Replacing side chains on a minibinder against a DUF4440 protein

The target is a DUF4440 domain-containing protein from Pseudomonas oryzihabitans, and the starting design is an 87-residue minibinder that lays two helices against it.

Target: MHPEQEIAQHIRELERQRYEAMVEGDCDTFRRLADPRLLYIHTNGLVDTLESYLEKLRSGYYVYHSIDHPIEHLEIDSLWAFVVGEMNCAMSVNGHAKTHHNRAAATWIHANGEWKLRSYQATPLK

Starting design: SLNLEKMTDEELRQLIRDLFRILHYLVQKVDEVEEELEAIAKGAKKGKKSGKGAKELQEELEELQAQIQKLYQMFKAINKQLKKNRQ

Modelled complex:
């Protein structure tokens, strides 16, 4: 297997694990997958840091009930990976039911033998 | 009433997508009912779009929320089965 194909398989698995952690409310797993400098950009322009995002996930302010996240484009380098796809979810925000249909872009960085989520951004689709 | 253990992973994922469409509709209805209730709280006598009073709107909201909770339990069950199949 080409090294690029090995990295791509790994990034696809990390994406699955990250979204599963969100649905399960598994803050420990999400933290392990994320860089401490994470910026999570929501469709309304709000930016969560890793810590503010995790507090909202821990407290139940964000609850994800289901996430469909097909990958459409995956660009791989030895030091970074760029993932574009959809993020379609059923969630609650502060107890209010929401549905989202989004284009999602995520950047993973490689440091010290590990890949970490560095940034996430969502844009609404119609 | 569905036997999730007999479904393939693709069938389970298709079920999630189908339930998402139902949930999307229910969330839209909740938003509409909540807007009408807010207008009544601000002095309207009845919901502008529906013509319903506050009590009727509140009962409808409670029914919609109950249906949404059933969908949440179905999502949870399907996700659990998909995780089990992966192991």
């Amino acid at each position: 297997m080409h090294p690029e194909q090995e990295i791509a398989q790994h990034i696809r698995e990390l994406e699955r694990q990250r979204y599963e952690a969100m649905v399960e409310g598994d803050c420990d797993t999400f933290r392990r997958l994320a860089d401490p400098r994470l910026l999570y950009i929501h469709t309304n322009g709000l930016v969560d840091t890793l810590e503010s995002y995790l507090e909202k996930l821990r407290s139940g302010y964000y609850v994800y009930h289901s996430i469909d996240h097909p990958i459409e484009h995956l660009e791989i380098d030895s030091l970074w990976a760029f993932v574009v796809g959809e993020m379609n979810c059923a969630m609650s925000v502060n107890g209010h039911a929401k549905t989202h249909h989004n284009r999602a872009a995520a950047t993973w960085i490689h440091a010290n033998g590990e890949w970490k989520l560095r940034s996430y951004q969502a844009t609404p689709l119609k | 009433s569905l036997n999730l253990e007999k479904m393939t992973d693709e069938e389970l994922r298709q079920l999630i997508r189908d339930l998402f469409r139902i949930l999307h509709y229910l969330v839209q209805k909740v938003d509409e009912v909540e807007e009408e209730l807010e207008a009544i709280a601000k002095g309207a006598k009845k919901g502008k779009k529906s013509g319903k009073g506050a009590k009727e709107l509140q009962e409808e909201l409670e029914e919609l929320q109950a249906q949404i909770q059933k969908l949440y339990q179905m999502f949870k069950a399907i996700n659990k089965q998909l995780k089990k199949n992966r192991q």

The binder's first helix sets Phe20, Leu23, His24 and Val27 against target strands, around Ala90, Ala97 and Thr99. Its second helix brings Ile68 to target Ala97, Tyr72, Phe75 and Asn79 to target His65, and Lys83 and Arg86 to a charged target helix. Every structure and outcome here is a computed prediction, and nothing has been measured. Each mutant is compared with the parent, the best design at that point.

The first mutant is Y72L, in the binder's second helix, where Tyr72 rests on target His65. It is predicted to reduce affinity sharply. The model cannot place the mutant reliably, perhaps because leucine lacks the reach and flat face that an aromatic ring offers a histidine.

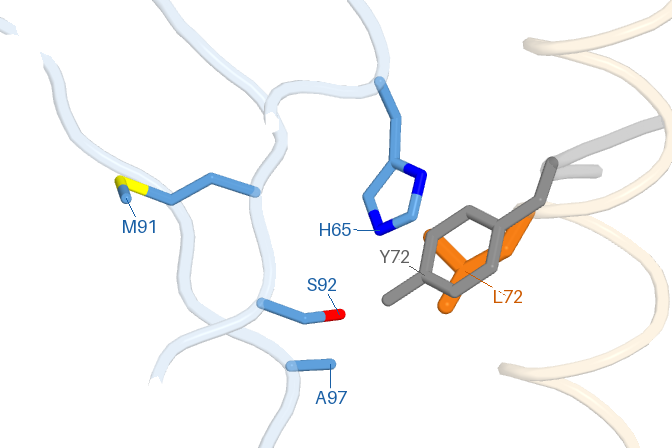
Y72L near target His65, Met91, Ser92 and Ala97, with the old side chain gray, the new one orange and target residues blue. Throughout, dashed lines are the polar contacts of just the one model drawn; some don't hold up in repeat predictions, and the text doesn't count them.

L23I+K83H changes both binder helices. Leu23 lies against target Ala90 and Thr99, while Lys83 forms a salt bridge with target Glu24. The pair greatly weakens predicted binding, and no dependable pose emerges. Isoleucine branches closer to the backbone and histidine is mostly uncharged, so either could be responsible.

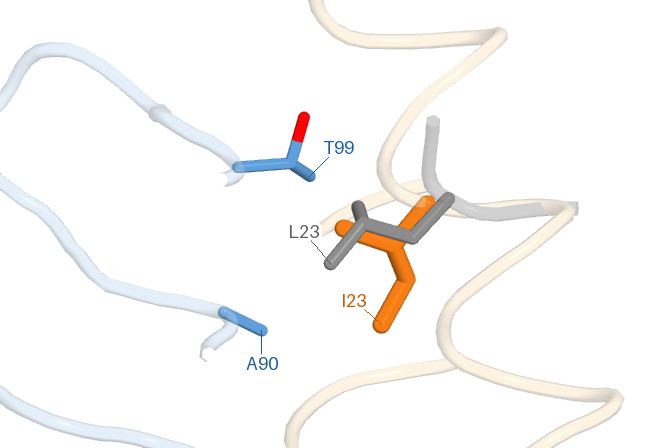
L23I overlaid on the parent's pose, with target Ala90 and Thr99.

In V27A+R86Y, binder Val27 starts out touching target Ala97, and binder Arg86 pairs with target Glu20 while lying against the like-charged target Arg16. Per the model, the mutant severely impairs recognition. Its placement is uncertain, and the smaller side chain at 27 cannot be judged apart from the lost charge at 86.

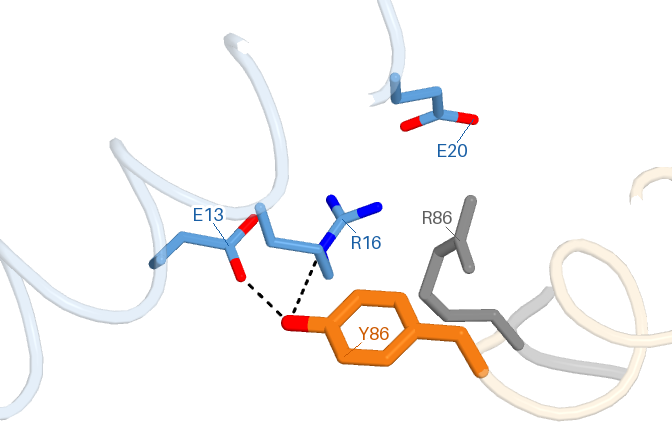
R86Y with target Glu13, Arg16 and Glu20.

N79E+K83N replaces binder Asn79, which hydrogen-bonds to the backbone of target His65, along with Lys83, the partner of target Glu24. If both are introduced, the predicted verdict is major impairment, without a credible pose. Together they remove a hydrogen-bond donor at 79 and shift the charge toward negative beside an acidic patch, a plausible mismatch.

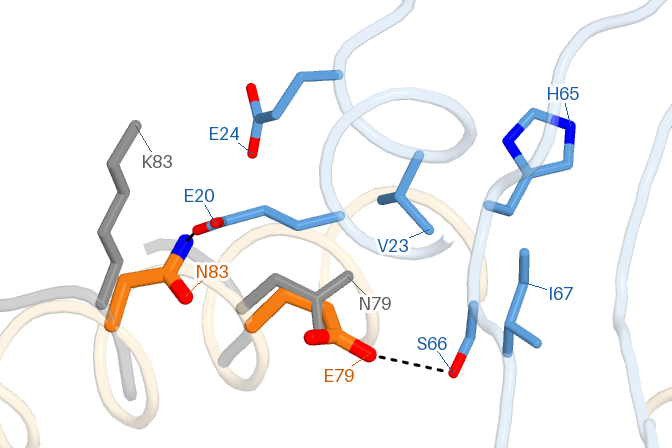
N79E+K83N with target Glu20, Val23, Glu24, His65, Ser66 and Ile67.

K83H alone tests the binder lysine that bridges to target Glu24. Compared with the parent, it is predicted to reduce affinity steeply. His83 hydrogen-bonds to target Glu20, but the salt bridge is gone, suggesting that this position needs a long, positively charged side chain. This replacement could account for the result of L23I+K83H, leaving the effect of L23I unknown.

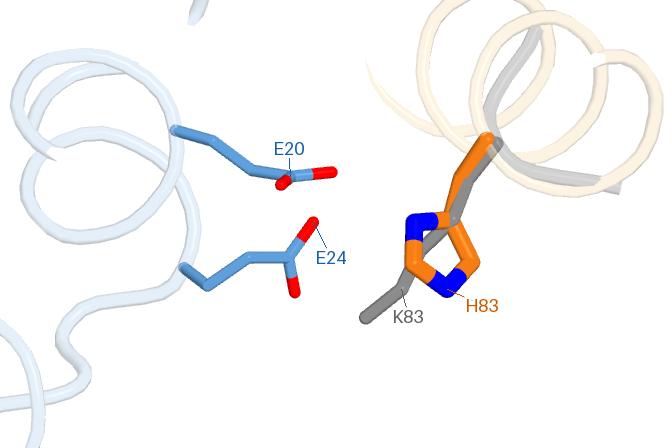
K83H with target Glu20 and Glu24.

Y25V+A44S changes Tyr25 in the binder's first helix and Ala44 in a loop, neither in steady contact with the target. The pair improves predicted binding. The new residues make no lasting contact either, so the interface does not explain the gain, and neither can be credited alone. This mutant becomes the parent, and both replacements are carried forward.

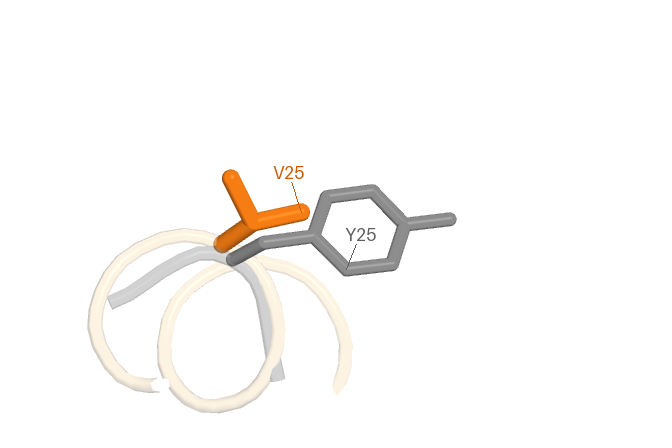
Y25V, with no target residue near enough to draw.

F75L+R86S alters binder Phe75, which covers target His65, Ser66 and Ala90, and binder Arg86, which meets target Arg16 and Glu20. The model indicates that it impairs recognition. Leu75 touches only Ser66, and Ser86 has no steady partner, although binder Lys83 picks up a salt bridge with Glu20. That apparently fails to make up for what the two smaller side chains give up.

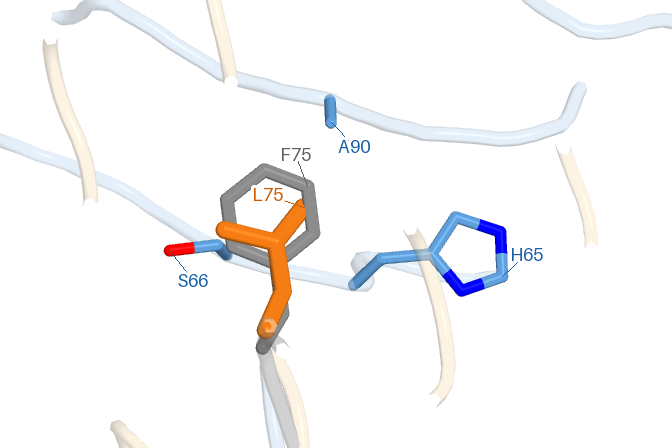
F75L with target His65, Ser66 and Ala90.

R86K keeps the positive charge where the binder's arginine lies on target Arg16 and pairs with target Glu20. With lysine there, the computed verdict is impairment. Lys86 remains near Arg16 but loses both the packing and the salt bridge. Arginine's flat guanidinium group can stack on another arginine while reaching a carboxylate, whereas lysine seems to keep only the repulsion.

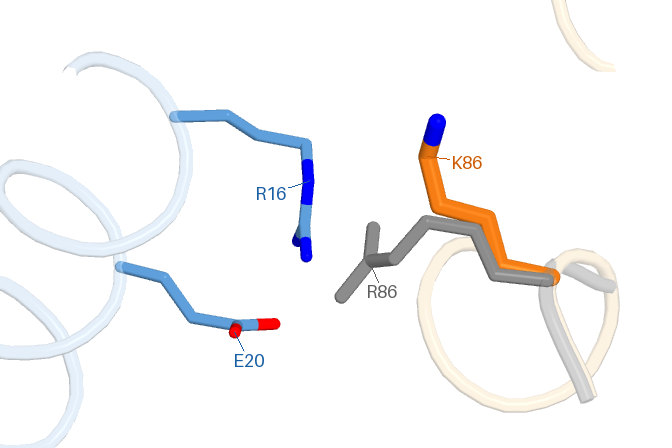
R86K with target Arg16 and Glu20.

Y72W puts a larger ring where binder Tyr72 leans on target His65. It is predicted to preserve affinity. Trp72 keeps that contact and also reaches target Ala97, with no clear benefit, so the parent keeps tyrosine. Set beside Y72L, this suggests that an aromatic face matters more here than the exact size of the ring.

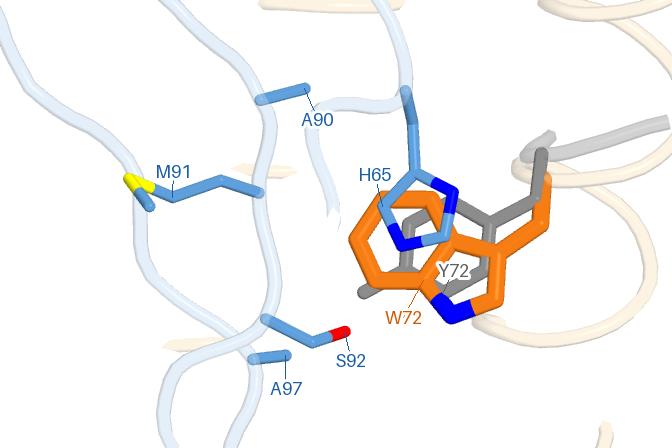
Y72W with target His65, Ala90, Met91, Ser92 and Ala97.

F20Y+L23R changes neighbours on the binder's first helix. Both Phe20 and Leu23 touch target Ala90 and Thr99, and Phe20 also meets target Cys89. The combination drastically weakens modelled binding, leaving no trustworthy pose. A charged arginine may be hard to bury on this small, largely nonpolar patch, but the added hydroxyl at 20 could contribute too.

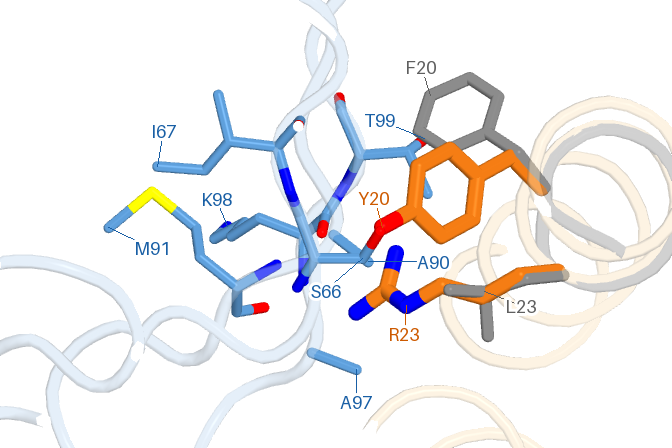
F20Y+L23R overlaid on the parent's pose, with target Ser66, Ile67, Ala90, Met91, Ala97, Lys98 and Thr99.

I68F enlarges binder Ile68, which only grazes target Ala97 in the parent. According to the model, it badly impairs recognition, and the binder finds no settled position. The ring may be too bulky to fit, since a light contact need not mean that there is spare room.

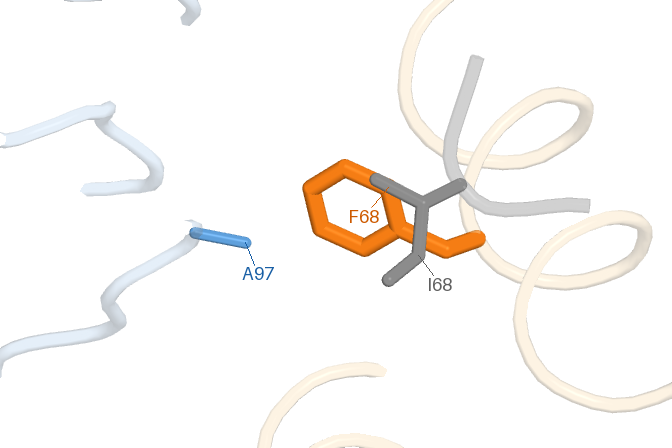
I68F with target Ala97.

F75K puts a charge in place of the binder ring that spans target His65, Ser66 and Ala90. The expected result is severe impairment. No convincing complex is produced, probably because lysine gives up the broad packing surface and brings a charge that is costly to shield from water.

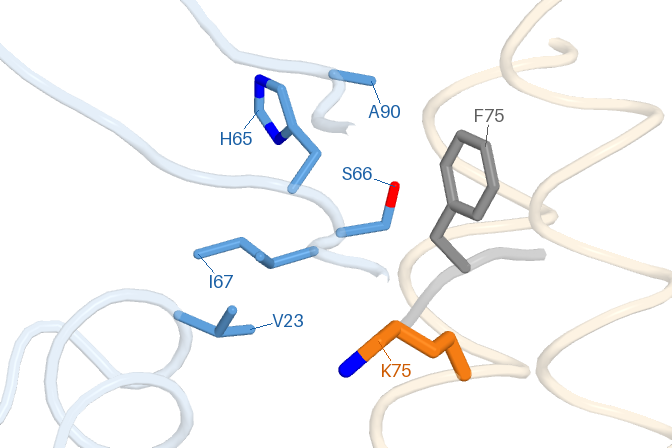
F75K with target Val23, His65, Ser66, Ile67 and Ala90.

L23F+V27A enlarges binder Leu23, which sits on target Ala90 and Thr99, and shrinks binder Val27, which sits on target Ala97. Relative to the parent, predicted affinity is about the same. Phe23 keeps leucine's contacts and extends to Ala97, Ala27 still touches Ala97, and binder Phe20 gains contact with target Ile67 and Asp68. The larger residue may fill space that the smaller one vacates. Neither replacement is kept.

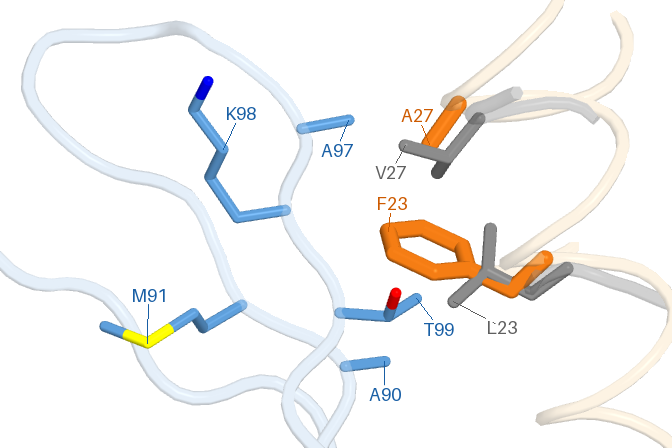
L23F+V27A with target Ala90, Met91, Ala97, Lys98 and Thr99.

F20Q swaps a ring for an amide where binder Phe20 lies on target Cys89, Ala90 and Thr99. It improves binding in the prediction. Gln20 still touches Cys89, and it hydrogen-bonds to target Ser66 and the backbone of target Asn88. The likely reason is that glutamine satisfies polar groups on these strands, which phenylalanine cannot do. F20Q joins Y25V+A44S in the new parent.

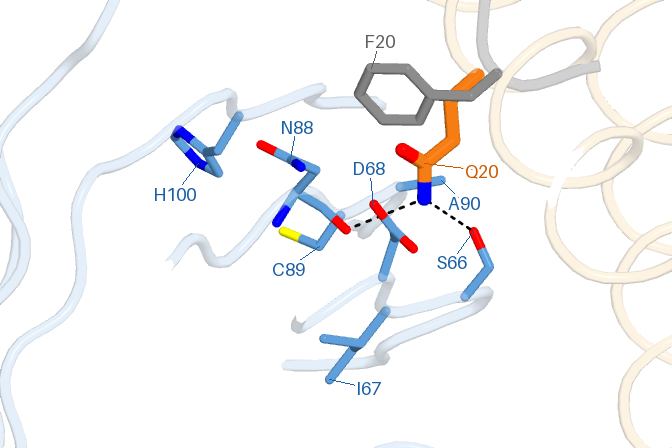
F20Q with target Ser66, Ile67, Asp68, Asn88, Cys89, Ala90 and His100.

E5A removes a charge from a loop near the binder's amino terminus, where Glu5 has no stable target contact. Per the model, it leaves recognition essentially intact. Ala5 makes no steady contact either, which fits the neutral result, and the parent is unchanged.

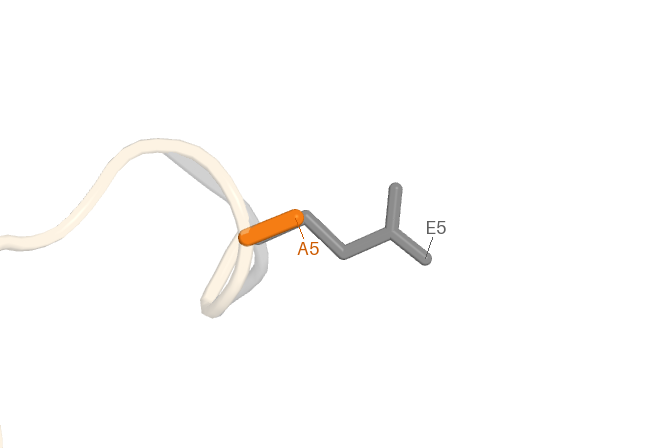
E5A, with no target residue within drawing range.

E62A removes a charge from the binder's second helix, where Glu62 does not consistently touch the target. The predicted verdict is no appreciable change. Ala62 also stays clear of the interface, so this charge appears dispensable, and the parent stands.

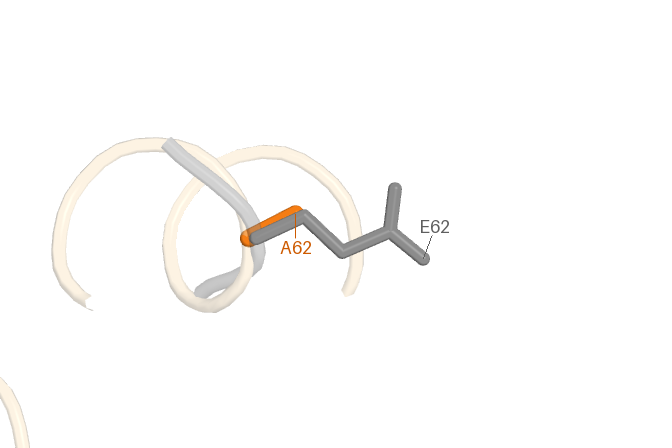
E62A, with no target residue close enough to show.

The best design overall is F20Q+Y25V+A44S, which is predicted to bind far better than the starting design and has a confidently modelled interface.

Final design: SLNLEKMTDEELRQLIRDLQRILHVLVQKVDEVEEELEAIAKGSKKGKKSGKGAKELQEELEELQAQIQKLYQMFKAINKQLKKNRQ

Besides the hydrogen bonds from Gln20, this complex shows binder Arg17 forming a salt bridge with target Asp68, and binder Tyr72 hydrogen-bonding to target Ser92.

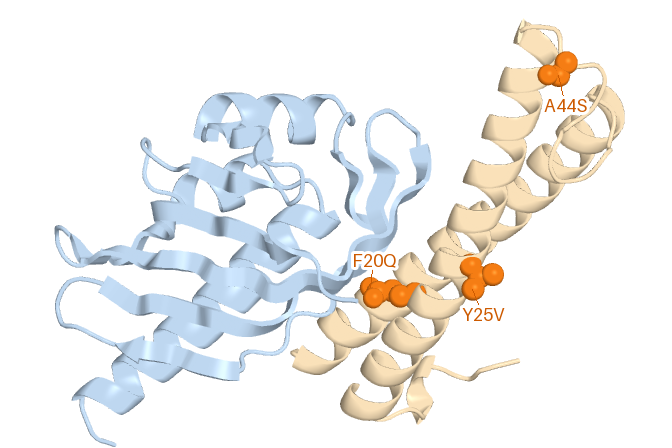
The final complex, with the target pale blue, the binder pale orange and the side chains that differ from the start as orange spheres.

Against this target, the predictions favor a binder that combines nonpolar packing on the strands with well-placed polar groups. Binder positions 72 and 75 suit aromatic rings over target His65, with tyrosine or tryptophan at 72 and phenylalanine at 75. Position 20 does better with glutamine, which can hydrogen-bond to target Ser66 and Asn88, than with phenylalanine. Positions 23 and 27 work as a nonpolar pair over target Ala90, Ala97 and Thr99, either leucine with valine or phenylalanine with alanine. The target's charged helix favors binder Lys83 opposite Glu24 and, specifically, arginine at 86 beside Arg16 and Glu20. Binder His24 and Asn79 retain hydrogen bonds to target Thr99 and the His65 backbone, though neither is tested alone, and Y25V+A44S helps as a pair for reasons the contacts do not reveal.

The predictions argue against phenylalanine at binder position 68, leucine at 72, lysine at 75, histidine at 83 and lysine at 86. Arginine at 23 and glutamate at 79 are also suspect, although each appears only alongside another replacement.